Side-chain substitutions in an antibody against a PepSY domain-containing protein

The surface covered by the antibody comprised a helix bearing several charged side chains, the loop that followed it, and neighbouring strands and loops extending to the C-terminus. It belonged to a PepSY domain-containing protein from Paracoccaceae. All structures and binding outcomes described here were computed rather than measured.

Target sequence: MKLRYIFPVALALSAGPALAERTPPAQALPLSEIVAGLEDRYDIHFIDEIEWDDDGYWEVELFTRDGAKVEIKVDPVTGKLHH

Starting antibody Fv: VH: EVQLVESGGGLVQPGGSLRLSCAASGFTFSDFLMNWVRQAPGKGLEWVGEILRESYRYTTHYAESVKGRFTISRDDSKNSLYLQMNSLKTEDTAVYYCARLRHFVRIGDGYVYYEAPWGQGTTVTVSS VL: DIVMTQTPLSLSVTPGQPASISCKSSQSEYPSILKKLINWVLQKPGQSPQRLIYEASKRDSGVPDRFSGSGSGTDFTLKISRVEAEDVGVYYCMQNLNDATFGQGTKLEIK

In silico complex, binder last:
């Protein structure tokens, strides 16, 4: 489980946004469409791993055609990189 | 050989509507993500939005400055890109360009690398 | 939105002298992908924009070798080793990680 948004103090028990999302939201694109969009936008040789992140994103580990290893978080609704 | 030609610009009052067209030739239009970019008089370039190709359900994305007022569409059978502009404001006054901004496209299992052409632009003036 | 910050915004150069334009991205994540999607665009007076550099450092076809791009992470640079009169115009850096955004532009003039 990755937690990218840590509140300034460790008070996430009662006030923060959901700490885990077990499944993609109802508005999410199918994973197949997300992958196709990534392959269309970025120079991907292959995708090594796709994991649903508790923060509510797809975490994708990929290699570019020039051999760089890249880890990205992808918004399941838009198919765009989270930043 | 590769051409993008914008049309449909003109003078319109605030609150009005206008539809821009971009005719593409010299390449397989349906293979490409397409963009609209604008330039206000004496100002820099501003991205307006994009439309993905059919395999991504023609998904569109917009700059915040135009979201909810502008709609991008395409007709691959006519090699044409469109920008429907509603609720126009004086700050929408600009030259509007259609463009491919990427230097590659995925074809099958491979990538093809190419130039990223811009059109000549069409002028939209929003004024009382 | 990813902000691209160019410096300087205006540059006046004696012919034959070098010029350098800086571009800084607000996006610190995904540096290897970002670099592949950094372009430099030149708009000559009265013309449409034309791409000059792609992937931060690769020249488009027909671009003279006096133009060079470099950079990584968040910091990118366009250099002209010897400015000529035909180089006059406005230079934009742009990124296309998701939505495209442009720098404010650098106007190059001959002194």
């Amino acid at each position: 489980m990755k937690l990218r948004y840590i509140f300034p103090v460790a008070l996430a028990l009662s006030a923060g946004p959901a700490l885990a999302e077990r499944t993609p939201p109802a508005q999410a694109l199918p994973l197949s469409e997300i992958v196709a969009g990534l392959e269309d936008r970025y120079d991907i040789h292959f995708i090594d791993e796709i994991e649903w992140d508790d923060d509510g994103y797809w975490e994708v580990e990929l290699f570019t055609r020039d051999g760089a290893k890249v880890e990205i978080k992808v918004d399941p609704v838009t198919g765009k990189l989270h930043h | 050989e590769v051409q993008l030609v914008e049309s449909g610009g003109g003078l319109v009052q605030p609150g009005g509507s206008l539809r821009l067209s971009c005719a593409a030739s010299g390449f397989t239009f349906s293979d490409f993500l397409m963009n609209w970019v604008r330039q206000a008089p004496g100002k820099g370039l501003e991205w307006v939005g994009e439309i993905l190709r059919e395999s991504y359900r023609y998904t569109t994305h917009y700059a915040e400055s135009v979201k909810g007022r502008f709609t991008i569409s395409r007709d691959d059978s006519k090699n044409s890109l469109y920008l429907q502009m509603n609720s126009l404001k004086t700050e929408d006054t600009a030259v509007y360009y259609c463009a491919r901004l990427r230097h590659f496209v995925r074809i099958g299992d491979g990538y093809v690398y190419y130039e990223a052409p811009w059109g000549q632009g069409t002028t939209v003036t929003v004024s009382s | 939105d990813i902000v691209m910050t160019q410096t300087p915004l205006s540059l006046s150069v004696t012919p034959g002298q070098p010029a350098s334009i800086s571009c800084k991205s607000s996006q610190s994540e995904y540096p290897s992908i970002l670099k592949k999607l950094i372009n430099w665009v030149l708009q000559k007076p009265g013309q449409s924009p034309q791409r000059l550099i792609y992937e931060a450092s690769k020249r488009d076809s027909g671009v003279p070798d006096r133009f060079s791009g470099s950079g990584s992470g968040t910091d990118f640079t366009l250099k002209i080793s010897r400015v000529e009169a035909e180089d006059v115009g406005v230079y934009y850096c742009m990124q296309n990680l998701n939505d495209a955004t442009f720098g404010q532009g650098t106007k190059l003039e001959i002194k």

Residues were numbered sequentially along each chain, with H: and L: marking the heavy and light chains and target residues left unprefixed. Each trial was built on, and compared with, the best design so far.

The first trial changed L:asparagine 98 to aspartate, and the starting design was matched in predicted binding. In CDR-L3, either residue lay against Lys80 and Leu81 and hydrogen-bonded to Tyr42 and the Leu81 backbone. Their similar shapes probably explained the tolerance, and the added charge brought no evident benefit. Asparagine was retained.

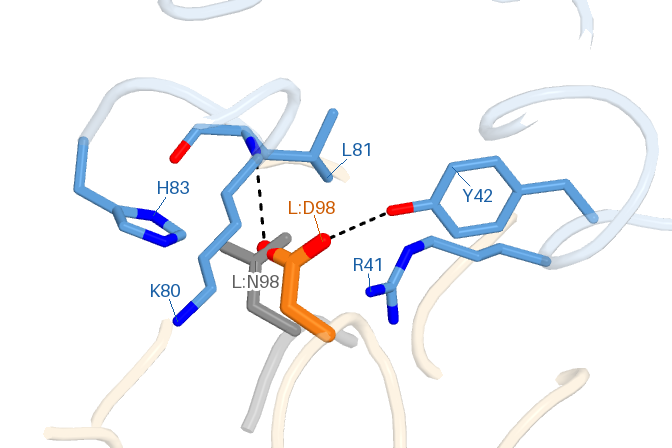
L:Asparagine 98 to aspartate beside Tyr42, Lys80 and Leu81, with the old side chain gray, the new one orange and target residues blue. In every panel, a dashed line is a polar contact in that particular model; the description keeps to bonds found in a majority of the models.

The variant taking L:leucine 97 to tyrosine, set against the starting design, was predicted to bind more weakly and was dropped. Both residues touched Leu81 and bonded to Tyr42 through their own backbone, and L:Gln27 even gained a hydrogen bond to His83. The contacts did not explain the decline.

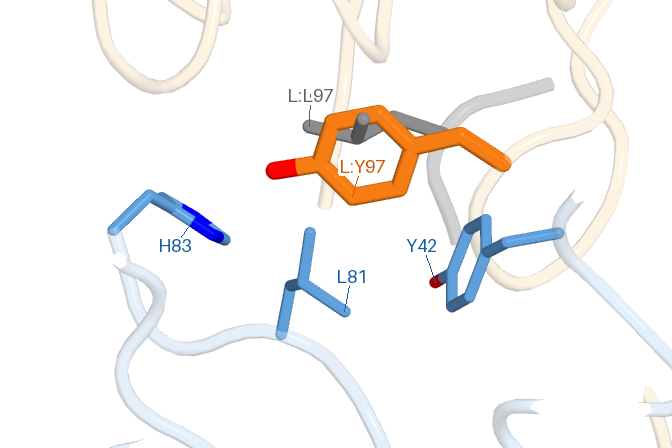
L:Leucine 97 to tyrosine, with Tyr42, Leu81 and His83.

On changing H:tyrosine 56 to leucine, predicted binding went up. The CDR-H2 tyrosine had rested against Ala36 and Asp40 and hydrogen-bonded to the Ala36 backbone. Leucine gave up that bond and settled against Glu33, Ala36 and Gly37, suggesting that a compact aliphatic group fitted better over the small residues of this helix. The variant became the best design so far.

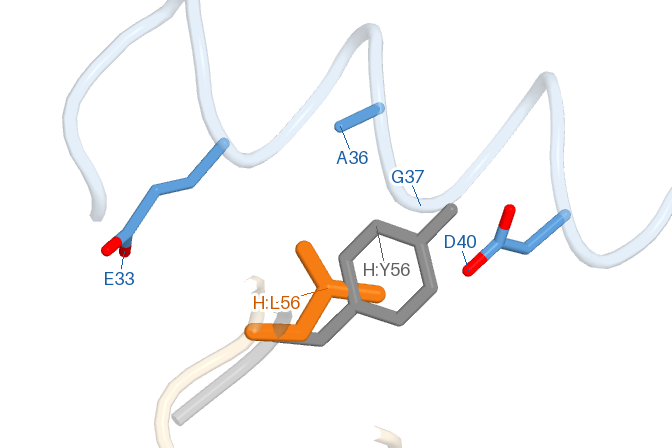
H:Tyrosine 56 to leucine, with Glu33, Ala36, Gly37 and Asp40.

Changing H:phenylalanine 104 to isoleucine together with L:tyrosine 30 to glutamate left a weaker predicted binder. In CDR-H3, isoleucine kept contact with Asp43 but lost Arg41 and Tyr42. In CDR-L1, glutamate still met Ile72 but lost Leu81 and the tyrosine's hydrogen bonds to the backbone of Lys73 and His82. The bond from L:Asn98 to Tyr42 also disappeared. Removing either aromatic ring could have been responsible, and neither substitution was kept.

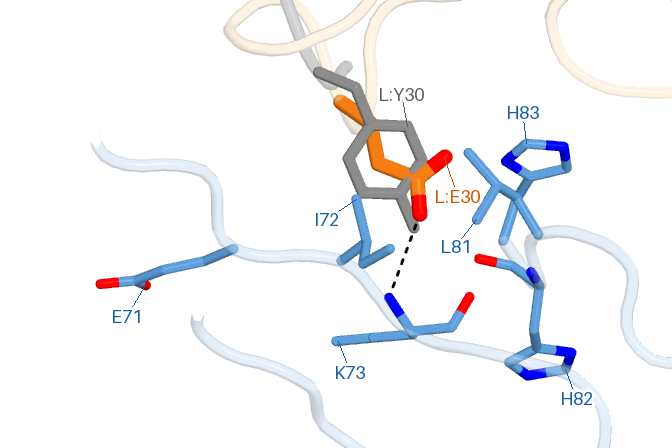
L:Tyrosine 30 to glutamate, with Ile72, Lys73, Leu81 and His82.

For H:arginine 106 to lysine, computed affinity showed no departure from the best design so far. Lysine reproduced both the close contact and the salt bridge with Glu39, as might be expected of another long, positively charged side chain. Arginine stayed.

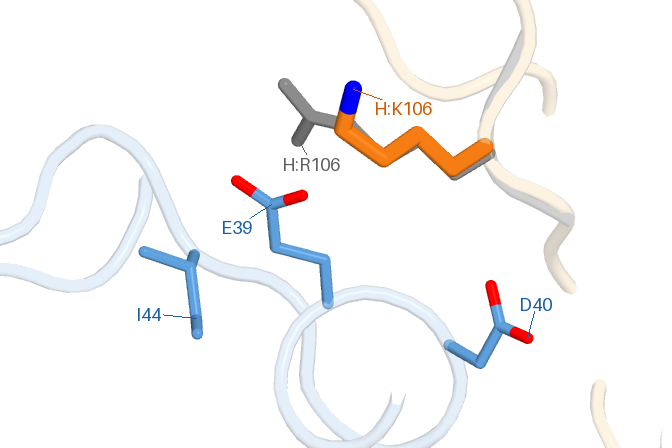
H:Arginine 106 to lysine, with Glu39, Asp40 and Ile44.

When H:leucine 33 was changed to tyrosine and L:serine 32 to glutamate, the best design so far was outperformed in predicted binding. The CDR-H1 leucine had made no lasting contact, whereas tyrosine reached Asp40 and Arg41 and hydrogen-bonded to Asp40. Glutamate lay against Ala68 and Val70, which serine had only grazed, while L:Lys36 lost contact with Thr64. Both longer side chains appeared to fill unused space, although this trial could not apportion the gain. Both were carried forward.

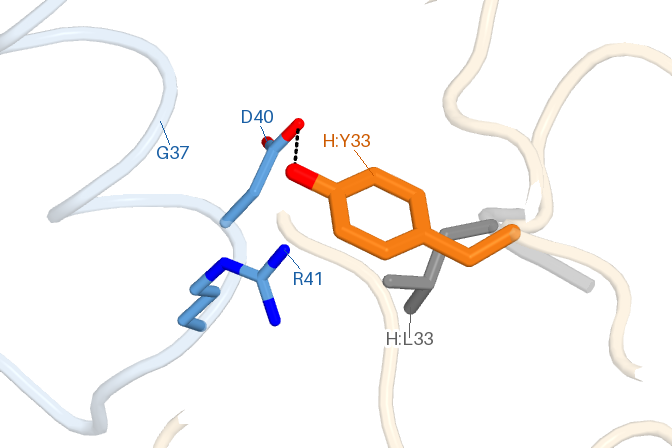
H:Leucine 33 to tyrosine, with Gly37, Asp40 and Arg41.

A variant combining H:arginine 57 to glutamine with L:tyrosine 30 to asparagine was predicted to bind less tightly than the best design so far. Glutamine lost the salt bridge to Glu33 and scarcely reached that residue. Asparagine bonded to the Glu71 backbone but gave up the tyrosine's contacts with Ile72 and Leu81 and its bonds to the Lys73 and His82 backbone. Lost charge pairing, lost nonpolar contact or both may have mattered, and the pair was discarded.

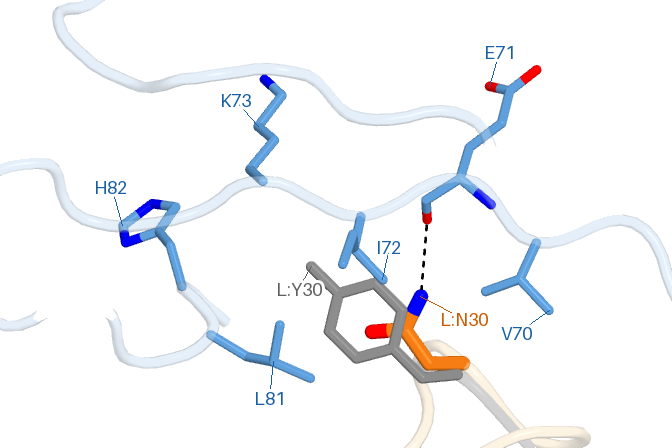
L:Tyrosine 30 to asparagine, with Glu71, Ile72, Lys73, Leu81 and His82.

With L:glutamate 32 changed to phenylalanine and L:leucine 37 to glutamine, modelled binding stayed level. Phenylalanine covered Ala68 and Val70 as glutamate had, suggesting that this nonpolar patch did not require a charged partner. Glutamine remained against Tyr42 and added a hydrogen bond to the Arg41 backbone, but H:Leu56 drew away from Ala36 and Gly37. Gains and losses may have cancelled, and neither substitution was adopted.

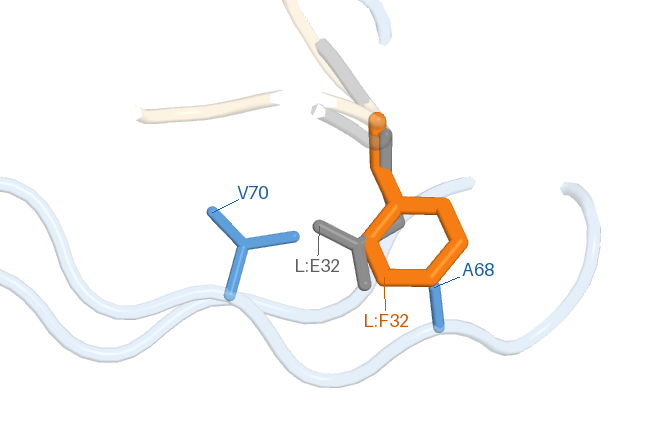
L:Glutamate 32 to phenylalanine, with Ala68 and Val70.

Changing H:tyrosine 33 to arginine made the antibody a weaker predicted binder. Arginine formed a salt bridge with Asp40, but it surrendered the ring's close fit against Asp40 and Arg41 and placed a positive charge beside Arg41. These adjacent, opposite charges seemed better served by a neutral aromatic residue capable of hydrogen bonding, and tyrosine remained.

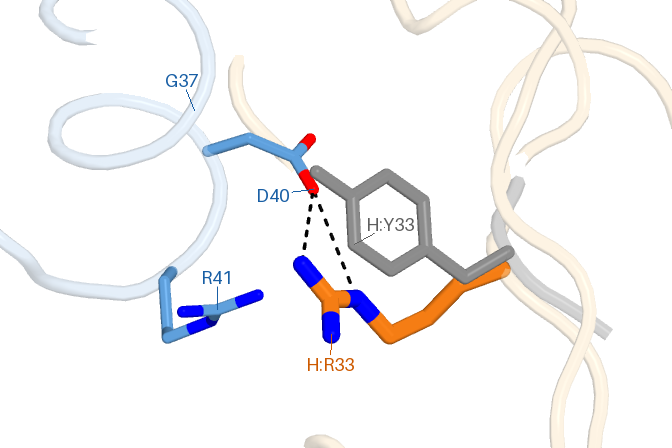
H:Tyrosine 33 to arginine, with Gly37, Asp40 and Arg41.

For H:aspartate 109 to isoleucine with L:glutamate 29 to arginine, expected affinity was about that of the best design so far. Isoleucine only brushed Arg65, to which the aspartate's backbone had hydrogen-bonded. The new arginine leaned on His83, which glutamate had hardly reached, but L:Gln27 lost its own contact there. Contacts seemed to have been traded without net benefit, and the pair was set aside.

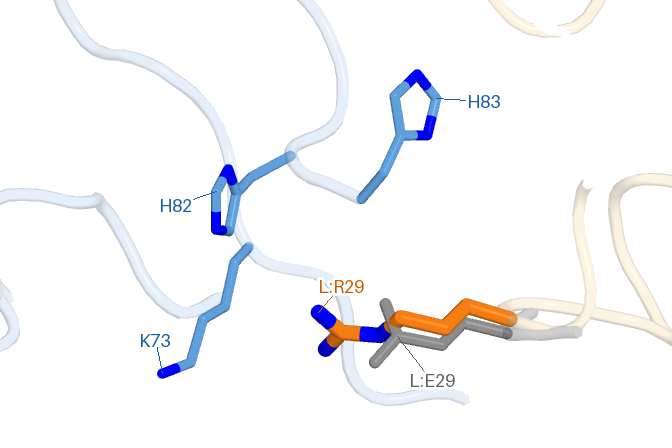
L:Glutamate 29 to arginine, with Lys73, His82 and His83.

When H:arginine 106 to lysine was tried again, now alongside H:Tyr33 and L:Glu32, the best design so far was matched in predicted binding. Lysine stayed against Glu39, this time without the salt bridge, implying that the charge pair contributed little. The substitution was not kept.

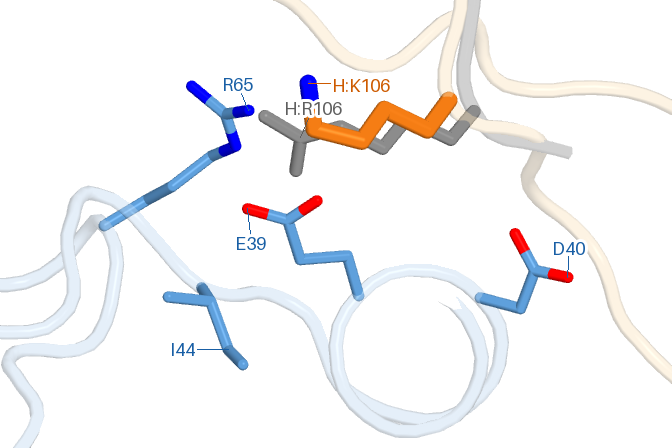
H:Arginine 106 to lysine, with Glu39, Asp40, Ile44 and Arg65.

The variant taking both H:arginine 102 and L:leucine 37 to asparagine was predicted to bind about as well as the best design so far. The arginine had touched Arg41 and bonded to its backbone, and the leucine had rested on Tyr42, whereas the asparagines made only glancing contacts. Relief of the repulsion between H:Arg102 and Arg41 may have compensated, as may new contacts from H:Phe104 to Asp40 and L:Leu97 to Tyr42. Neither substitution went forward.

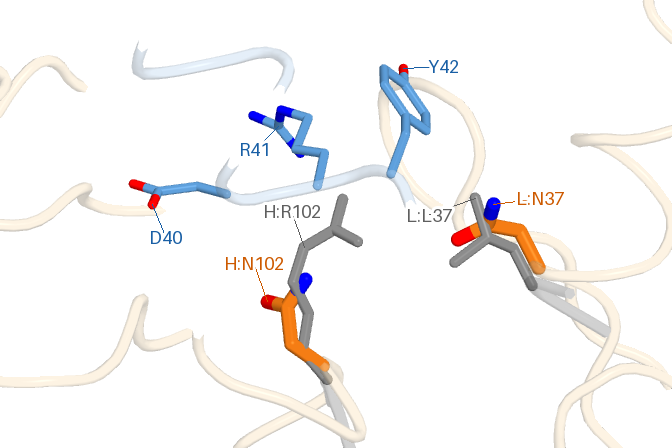
H:Arginine 102 to asparagine and L:leucine 37 to asparagine, with Asp40, Arg41 and Tyr42.

On changing L:asparagine 98 to serine, computed binding held steady. Serine lost the contacts with Lys80 and Leu81 and the hydrogen bonds to Tyr42 and the Leu81 backbone, while its own backbone bonded to Arg41. Together with the aspartate result, this suggested that the asparagine side chain was dispensable despite its contacts. The design was left as it was.

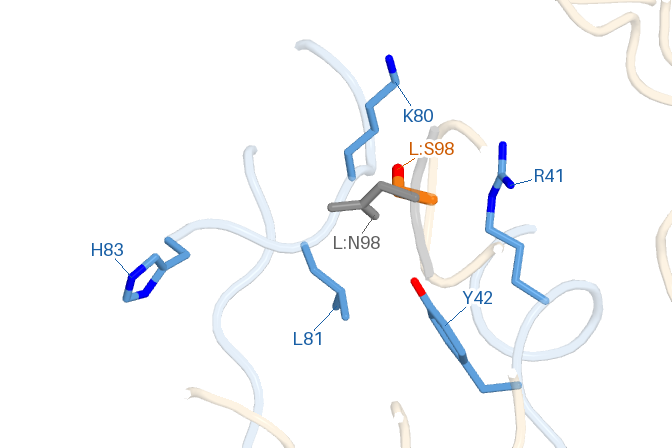
L:Asparagine 98 to serine, with Arg41, Tyr42, Lys80 and Leu81.

Changing H:tyrosine 33 to arginine together with H:phenylalanine 104 to tyrosine left a poorer predicted binder. H:Arg33 again paired with Asp40 at the price of approaching Arg41. H:Tyr104 exchanged the phenylalanine's contact with Arg41 for one with Asp43, and hydrogen-bonded to the backbone of both. Because the arginine alone had already lowered predicted binding, it was the likelier cause, and the new bonds did not offset it. Both substitutions were dropped.

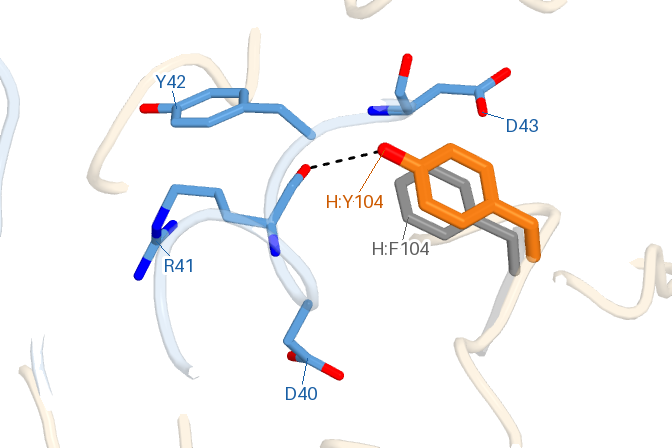
H:Phenylalanine 104 to tyrosine, with Arg41, Tyr42 and Asp43.

For H:arginine 106 to tryptophan, predicted affinity was essentially unchanged. The indole lay against Glu39 but could not form a salt bridge. As with lysine, the position appeared to accept another large side chain that preserved this contact, and arginine was retained.

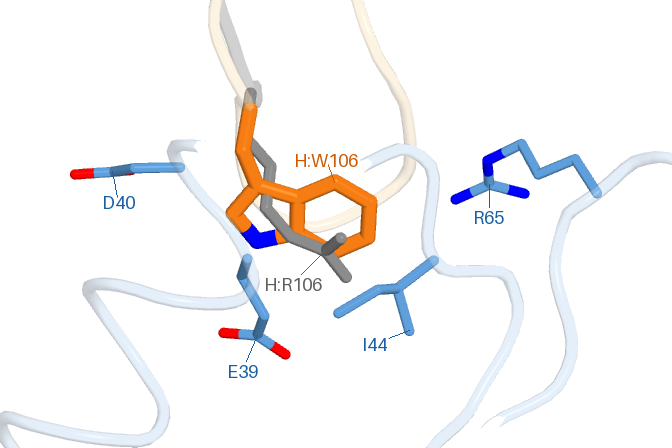
H:Arginine 106 to tryptophan, with Glu39, Ile44 and Arg65.

When H:aspartate 109 was changed to tryptophan and L:asparagine 96 to threonine, the best design so far was surpassed in predicted binding. The heavy-chain position lost its backbone hydrogen bond to Arg65, and the broad indole came to rest against His45. Neither residue at the light-chain position made sustained contact with the target. Elsewhere, L:Tyr30 gained contact with His82, while H:Leu56 lost Ala36 and Gly37 and H:Tyr111 no longer lay against Glu39. The new ring contact was a plausible explanation, but an indirect effect of threonine could not be excluded. Both substitutions were kept.

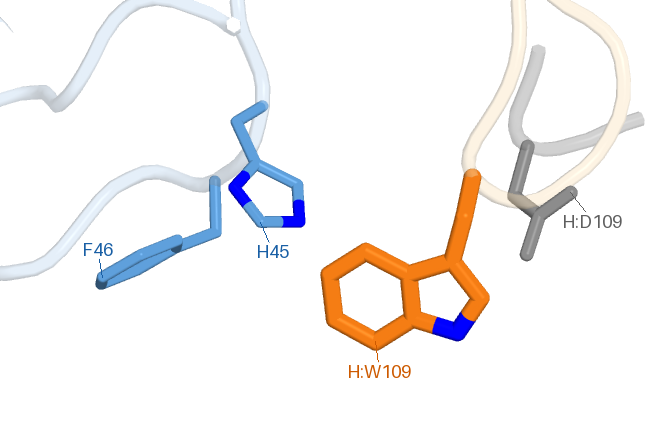
H:Aspartate 109 to tryptophan, with His45 and Phe46.

The best design overall thus carried H:Tyr33, H:Leu56, H:Trp109, L:Glu32 and L:Thr96, and was predicted to bind far better than the starting antibody, with a confidently modelled interface.

Final antibody Fv: VH: EVQLVESGGGLVQPGGSLRLSCAASGFTFSDFYMNWVRQAPGKGLEWVGEILRESLRYTTHYAESVKGRFTISRDDSKNSLYLQMNSLKTEDTAVYYCARLRHFVRIGWGYVYYEAPWGQGTTVTVSS VL: DIVMTQTPLSLSVTPGQPASISCKSSQSEYPEILKKLINWVLQKPGQSPQRLIYEASKRDSGVPDRFSGSGSGTDFTLKISRVEAEDVGVYYCMQTLNDATFGQGTKLEIK

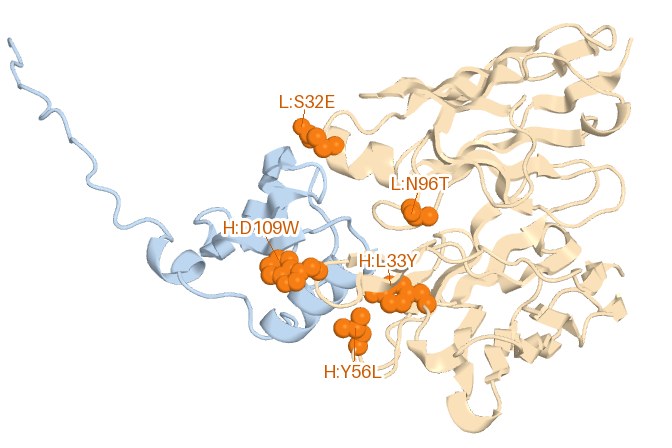
The whole final complex, with the target pale blue, the antibody pale orange and side chains that differ from the start as orange spheres.

Along the target helix, the predictions favored a neutral, hydrogen-bonding aromatic at H:33, facing Asp40 and Arg41, and a compact aliphatic residue at H:56. Around them, H:Glu50, H:Arg53 and H:Arg57 supplied opposite charges to Arg41, Asp40 and Glu33, respectively. Beyond the helix, the favored design placed aromatic rings at H:104 against Arg41 and Tyr42, at H:109 against His45, and at L:30 against Ile72 and Leu81, with a side chain at L:32 long enough to reach Ala68 and Val70. The evidence for these four positions, and for H:Arg57, came only from paired substitutions. H:Tyr111, bonded to the backbone of Tyr42 and Ile44, and L:Asp99, paired with Lys80, also supported the interface but were never varied.

H:106 and L:98 tolerated every replacement tried. The predictions disfavored arginine at H:33, tyrosine at L:97, and the pairs that replaced L:Tyr30 with a smaller polar residue while also removing H:Phe104 or H:Arg57. On the whole, they favored side chains that fitted closely against this surface, and an added hydrogen bond or salt bridge did not by itself ensure a predicted gain.